Designing a minibinder against a CobH/CbiC domain

A protein surface that mixes oily side chains with charged ones poses a chemical problem: a binder must cover the nonpolar parts without stranding polar groups that water would otherwise satisfy. The target here, a cobalamin biosynthesis precorrin-8X methylmutase CobH/CbiC domain-containing protein from Alphaproteobacteria, offers such a surface across helices, a strand and loops.

Target sequence: MQNYIKDPNKIYKKSFDIISSEVNLEAFDDYHQKLITRVIHSCGDTSVMDDLFISKYAISEGLKSIRSDCKILTDSEMVRAGIMKKNLPRNKVECFLNNKDVQRIASMYNTTRSAAAVNLWKNYIKNSIIIIGNAPTALFRLIEIIKENNFIPSLIIAMPLGFVGAVESKEELIDLHNSLNLNIITIRGRRGGSAMACAAMNAIGLIYNNE

Starting binder, 94 residues: SAIKSSRGERDLRAAERIASLPEIPERAWRRYVRLMKELAKTLGPDAAKEVKLTNSENATYYIAYKKSGTRRGKRKALRALAASTRELAEKLRA

The predicted pose of the binder on its target:
């Protein structure tokens, strides 16, 4: 049996030291560094730094939204379950994937359940934080709704993953974010997932709680 | 204008020159980051915050520039960096 570090504080310190030795964070302000480090820590792969995109006001607008008691909308229950709610006592985290209307909407529009569930976000999008940790079709549908209705969320954490649509949906979001006045955090390429999406949101929650 | 000194204006102009280069070698990027940090020290707290946030966003563009495997991808990243720097400069001089 290998010996291993059992002290949680020593584990975190060693993890940070390793990350700091492998990536250069000198250009980033303190809040960006906290978020980047937590995302890297969540996947154990410093190369994700090469794909990470954080728009200028993403963290500050996320904090402002939390202070205004924003709703947090997630594309999957895995993302919802991964949010550290103890740091966000006034912010409800909602996932509509299992709502009774989703299957009917999916059939009506001949689309996925994930995309169908996004239609149920419409009344909550303004000033919300949106977290997509799984489905490219949820991200595509969100972009359509924003363009069709001019409903602008405060922050989109967009980390869908996979071989089909993940790259394309995230590049669409990046290309449009300035013209649509969107604040975004995303990871280019096929990588993503609930762990990294939750890490980004939980970093913002920790910043908020320690203010 | 948020820029109150000739030093601040010189640092901004030097950063703008680097952001406009057709290629940004790592030495020039390190100088850009240093110039932006020095510029922030000469500004009031709101303007300094804008500079620091711009520097953080532009770091992600520079990383995309360095890692892109195509000339098109490299140019796209540099155009974003240049546009972001230009936007900041306009805001600071307004």
């Amino acid at each position: 049996m290998q010996n291993y570090i059992k002290d949680p504080n020593k584990i975190y310190k060693k993890s940070f030291d390793i990350i700091s030795s492998e990536v250069n964070l000198e250009a980033f302000d303190d809040y960006h560094q906290k978020l980047i480090t937590r995302v890297i820590h969540s996947c154990g792969d410093t190369s994700v730094m090469d794909d990470l995109f954080i728009s200028k006001y993403a963290i500050s607008e996320g904090l402002k939204s939390i202070r205004s008691d924003c709703k947090i909308l997630t594309d999957s229950e895995m993302v919802r379950a991964g949010i550290m709610k103890k740091n966000l006592p006034r912010n409800k985290v909602e996932c509509f994937l299992n709502n009774k209307d989703v299957q009917r909407i999916a059939s009506m529009y001949n689309t996925t359940r994930s995309a169908a569930a996004v239609n149920l976000w419409k009344n909550y999008i303004k000033n919300s934080i949106i977290i997509i940790g799984n489905a490219p079709t949820a991200l595509f549908r969100l972009i359509e709704i924003i363009k069709e209705n001019n409903f602008i969320p405060s922050l989109i954490i967009a980390m869908p993953l996979g071989f089909v649509g993940a790259v394309e949906s995230k590049e669409e979001l990046i290309d449009l974010h300035n013209s649509l006045n969107l604040n975004i955090i995303t990871i280019r390429g096929r990588r993503g997932g609930s762990a990294m999406a939750c890490a980004a949101m939980n970093a913002i929650g920790l910043i908020y709680n320690n203010e | 204008s948020a820029i109150k000194s000739s030093r601040g204006e010189r640092d901004l102009r030097a950063a703008e020159r680097i952001a406009s280069l057709p290629e940004i070698p790592e030495r020039a990027w390190r100088r850009y980051v240093r110039l932006m940090k020095e510029l922030a020290k000469t500004l009031g707290p709101d303007a300094a915050k804008e500079v620091k946030l711009t520097n953080s966003e532009n770091a992600t563009y520079y990383i995309a520039y360095k890692k892109s495997g195509t000339r098109r991808g490299k140019r796209k990243a540099l155009r974003a960096l240049a546009a972001s720097t230009r936007e900041l400069a306009e805001k600071l001089r307004a």

All structures and changes in binding described here are computed, and none has been checked by measurement. Each trial makes one or more swaps in the parent sequence, meaning the best binder design so far.

Binder V33, in helix 2, rests against target A27. How does V33K alter the interaction?

The predicted interaction is greatly diminished, and the swap is dropped. The lysine finds no lasting partner, and losses elsewhere include the hydrogen bond from binder K37 to the backbone of target E26. A long, charged side chain probably suits the small nonpolar face of alanine poorly.

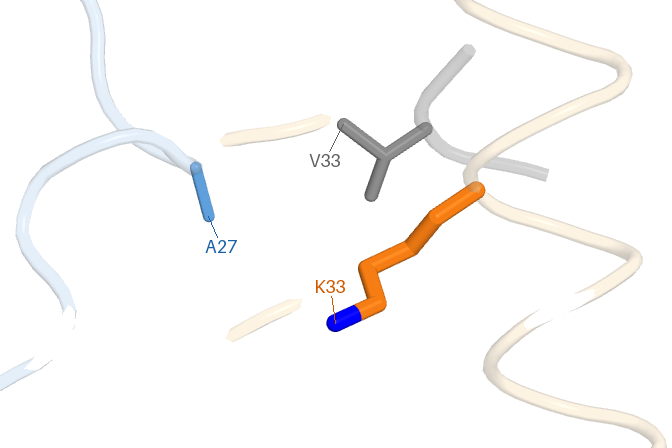
V33K beside target A27, with the old side chain gray, the new one orange and the target blue. In every panel, a dashed line is a polar contact in that particular model; the description keeps to bonds found in a majority of the models.

Binder E57, in helix 3, touches target S55 and K56 and hydrogen-bonds to the latter's backbone, while binder K91, in helix 4, hydrogen-bonds to target Y57. Would E57K with K91I be preferred over the parent sequence?

No, the parent is predicted to bind far better. Binder K57 trades the backbone bond for hydrogen bonds to target H177 and N178, and binder I91 only grazes target K56. The new bonds apparently fail to repay the lost ones, though either swap could be responsible.

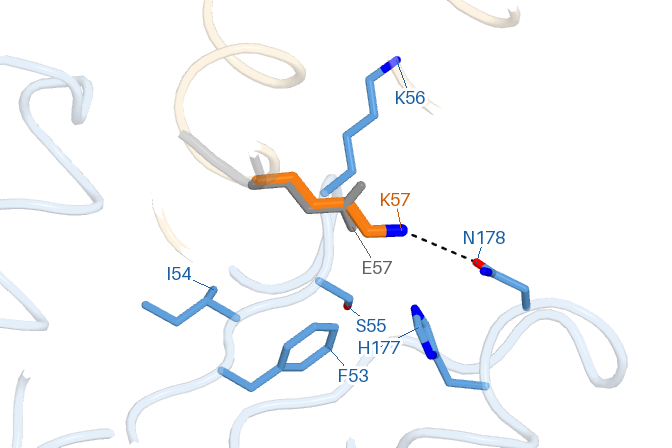
E57K among target S55, K56, H177 and N178.

In helix 3, binder T60 touches target F28 and F53, and binder Y61 also meets F53. Is T60L with Y61F harmful or helpful?

Very harmful, by prediction, so neither stays. The variant cannot be placed reliably on the target, leaving no contacts to explain the loss.

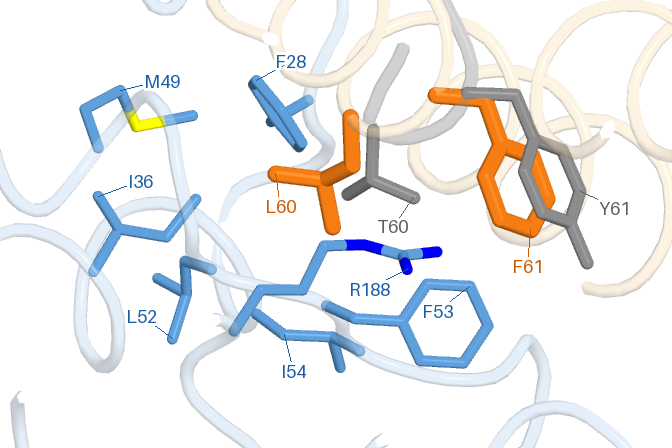
T60L and Y61F laid onto the parent's pose, near target F28, I36 and F53.

Binder E57 lies against target S55 and K56, while binder A77, in helix 4, has no steady partner. Does E57Q with A77E lose or gain affinity?

It gains predicted affinity, and both swaps enter the parent sequence. Binder Q57 keeps the bond to the backbone of target K56, and binder E77 forms a salt bridge with target R188. Binder K67 also shifts its salt bridge from target D50 to D51. The added charge pair is a plausible cause, but this trial cannot separate the swaps.

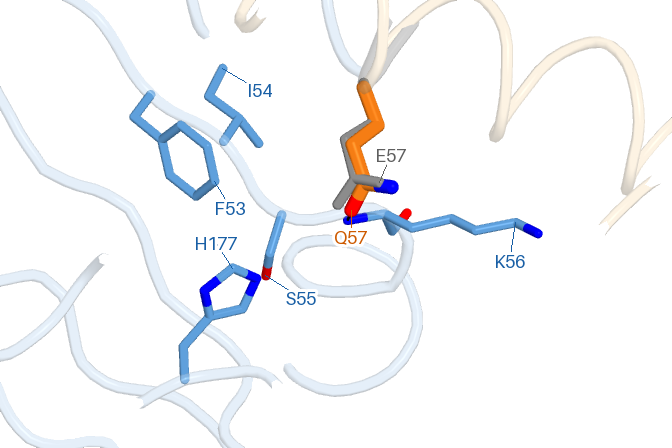
E57Q beside target I54, S55 and K56.

Binder S56, in helix 3, sits against target F28 and H32 and hydrogen-bonds to target D29. Is S56W an improvement?

No, it is a large step backward in the prediction and is discarded. No dependable bound arrangement emerges. Tryptophan may simply be too large for the space serine occupies.

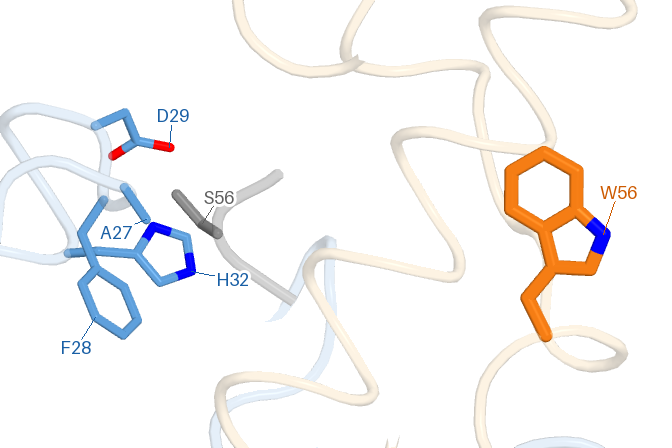
S56W laid onto the parent's pose, with target F28, D29 and H32.

Binder V33 still meets target A27. What does V33L do to the interaction?

It leaves the predicted interaction about the same, so valine stays. Leucine keeps the alanine contact, although binder K37 loses its bond to the backbone of target E26. This position seems to tolerate another aliphatic side chain much better than lysine.

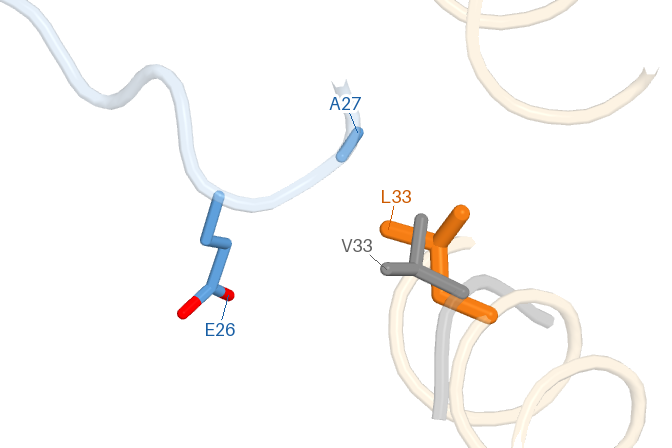
V33L beside target E26 and A27.

Binder N55, in helix 3, only brushes target A27. Would N55L be preferred over the parent sequence?

Yes, it is predicted to bind better and is carried forward. Leucine settles against target A27, probably giving that methyl group a better partner than a polar amide.

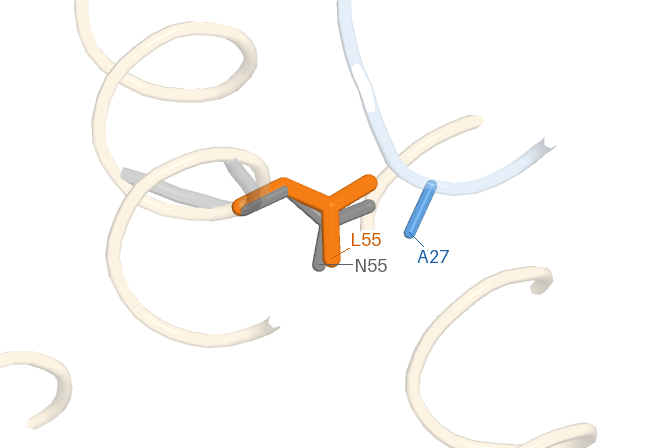
N55L next to target A27.

Binder E50, in helix 3, forms a salt bridge with target K56 and a hydrogen bond with target Y57. Binder S56 touches target F28 and H32 and bonds to the backbone of target D29. Is E50K with S56P harmful or helpful?

Strongly harmful, the prediction says, and the parent stands. Binder K50 loses steady contact, while binder P56 keeps its aromatic neighbors but loses the hydrogen bond. Repulsion from target K56 and proline's strain on the helix could each contribute.

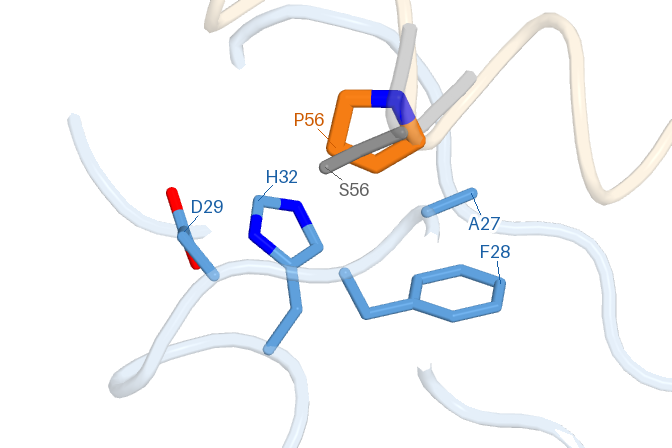
S56P among target F28, D29 and H32.

Binder L55 rests on target A27, and binder K76, in helix 4, forms salt bridges with target E171 and D175. Does L55M with K76T lose or gain affinity?

It loses a great deal of predicted affinity and is set aside. Its position on the target is uncertain. Threonine cannot replace lysine's charge or reach, which is a likely cost, although methionine may share the blame.

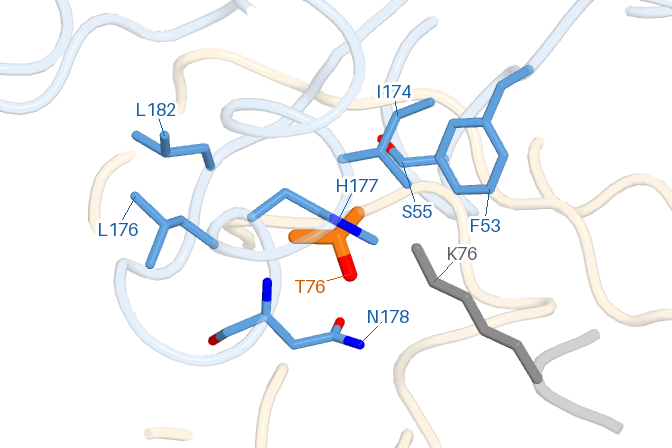
K76T laid onto the parent's pose, near target F53, I174, H177 and N178.

Binder K52, in helix 3, skims target D29, while binder L55 contacts target A27. Is K52R with L55E an improvement?

No, predicted binding is far weaker, and the parent is kept. Arginine still only skims target D29, and glutamate still meets target A27, so the contacts do not explain the drop. Placing a carboxylate against a nonpolar surface may be costly.

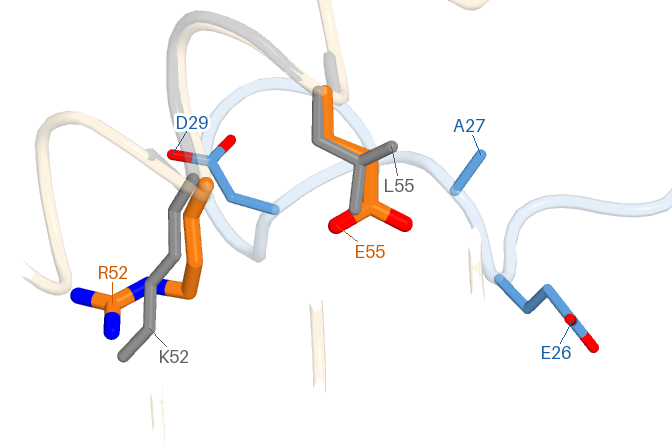
K52R and L55E with target E26, A27 and D29.

In the current parent sequence, binder T60 touches just target F28. How does T60F alter the interaction?

The predicted interaction is enhanced, and the swap is kept. Phenylalanine retains target F28 and reaches target I36, L52, F53 and I54. Its ring appears to fill a hydrophobic pocket between loop, helix and strand that threonine is too small to occupy.

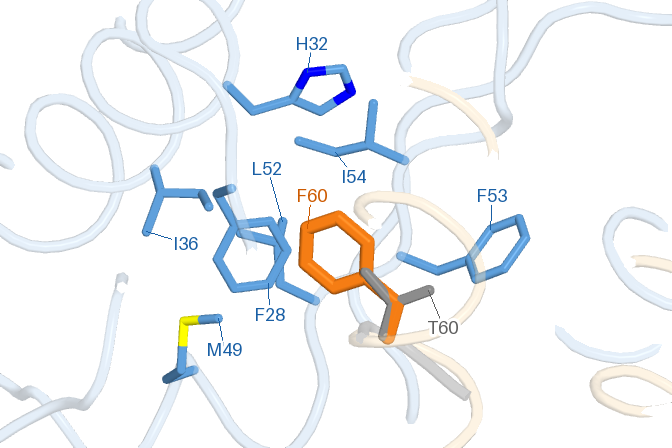
T60F among target F28, I36, L52, F53 and I54.

Binder L53, in helix 3, lies against target K56 and Y57. Would L53I be preferred over the parent sequence?

No, the two are predicted to bind about equally, so leucine stays. Isoleucine keeps those neighbors and adds target H32, and binder S56 gains a hydrogen bond to target D29. Extra contacts need not make a better design.

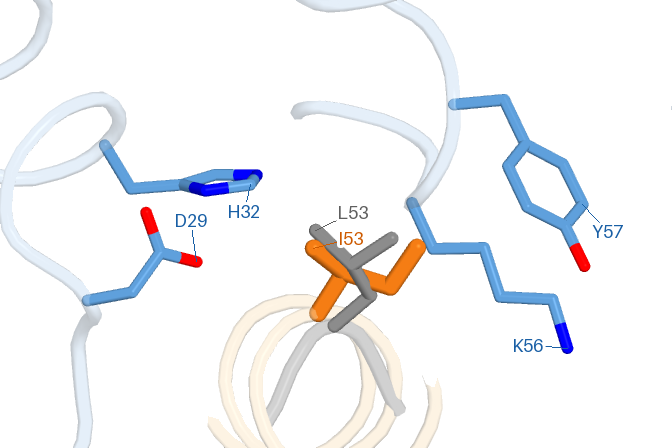
L53I with target H32, K56 and Y57.

Binder A59 touches target F28, and binder F60 fills the pocket that includes target I36. Is A59I with F60Y harmful or helpful?

Harmful, according to the prediction, and both are dropped. Binder I59 still meets target F28, while binder Y60 loses target I36 and picks up target H32 and M49. Binder V33 also loses its hold on target E26 and A27. The hydroxyl may suit the oily pocket poorly, or the bulkier isoleucine may shift the binder.

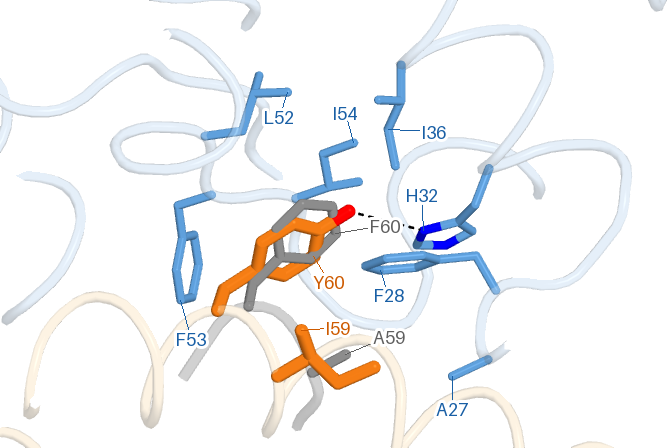
A59I and F60Y near target F28, H32, I36 and F53.

Binder E50 now touches and hydrogen-bonds to target Y57, and binder Y61 leans on target F53. Does E50Q with Y61I lose or gain affinity?

It loses predicted affinity, leaving the parent in place. Glutamine keeps only the hydrogen bond, isoleucine has no lasting contact, and binder Q57 loses its bond to the backbone of target K56. Removing the ring may loosen this stretch, though neither swap is tested alone.

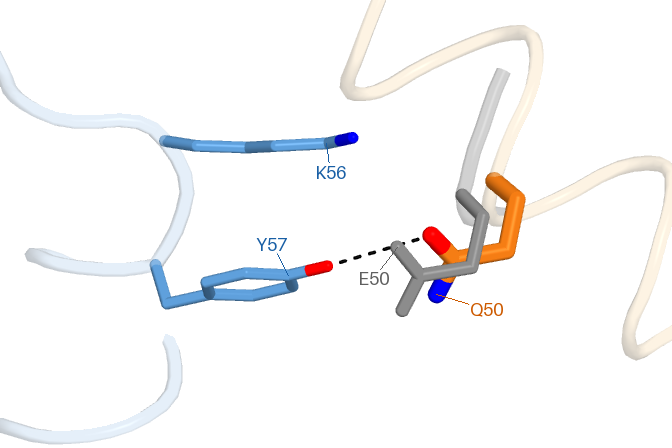
E50Q beside target K56 and Y57.

Binder K76 pairs with target E171 and D175. Is K76Y an improvement?

No, it is a major predicted setback and is rejected. The model finds no trustworthy placement for the binder. Since this swap stands alone, it strengthens the inference that this acidic patch needs a positive partner.

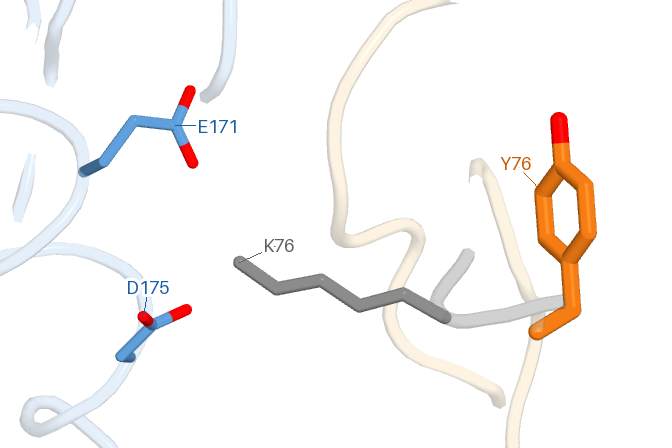
K76Y laid onto the parent's pose, with target E171 and D175.

Binder L55 touches target A27, while binder Q57 lies along target F53, S55 and K56 and bonds to the K56 backbone. How does L55F with Q57N alter the interaction?

The predicted interaction is diminished, so neither swap is kept. Phenylalanine still meets target A27, but binder N57 bonds to the backbone of target I54 instead and loses target F53 and S55. The shorter amide may lack the needed reach, although the larger ring could also matter.

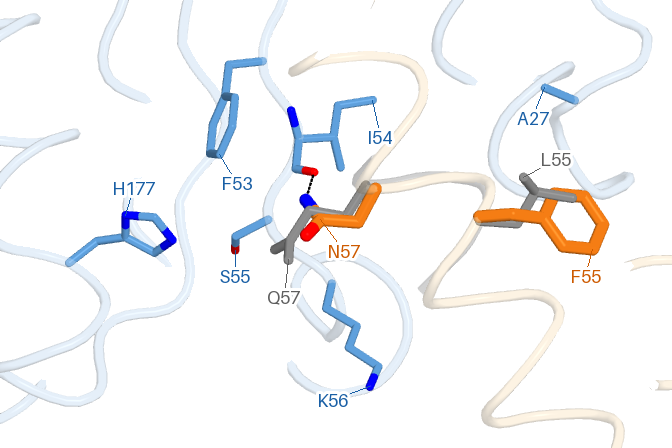
L55F and Q57N with target A27, F53, I54, S55 and K56.

The best design overall carries N55L, E57Q, T60F and A77E. It is predicted to bind far better than the start, and its interface is modelled with confidence.

Final sequence: SAIKSSRGERDLRAAERIASLPEIPERAWRRYVRLMKELAKTLGPDAAKEVKLTLSQNAFYYIAYKKSGTRRGKRKELRALAASTRELAEKLRA

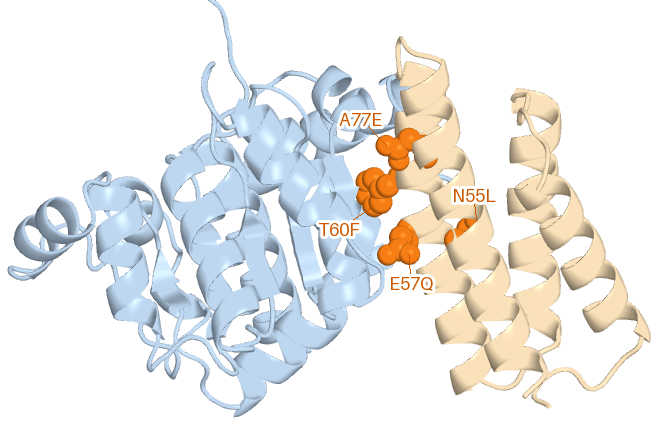
The final complex, with the target pale blue, the binder pale orange and side chains that differ from the start as orange spheres.

The predictions favor a binder whose helix 3 carries most of the interface. The clearest gains come from phenylalanine at binder position 60, in the pocket of target F28, I36, L52, F53 and I54, and leucine at binder position 55, against target A27. They also favor a small serine at binder position 56 and valine or leucine at binder position 33. Paired swaps give less direct support for binder Q57 along the backbone of target K56, binder Y61 on target F53 and binder E50 beside target Y57.

On helix 4, the predictions favor complementary charges: binder K76 facing target E171 and D175, and probably binder E77 facing target R188. In the binder, they argue against lysine at 33, great bulk at 56 and loss of the positive charge at 76. More tentatively, they discourage lysine at 50 or 57, glutamate at 55, proline at 56, and leucine or tyrosine at 60.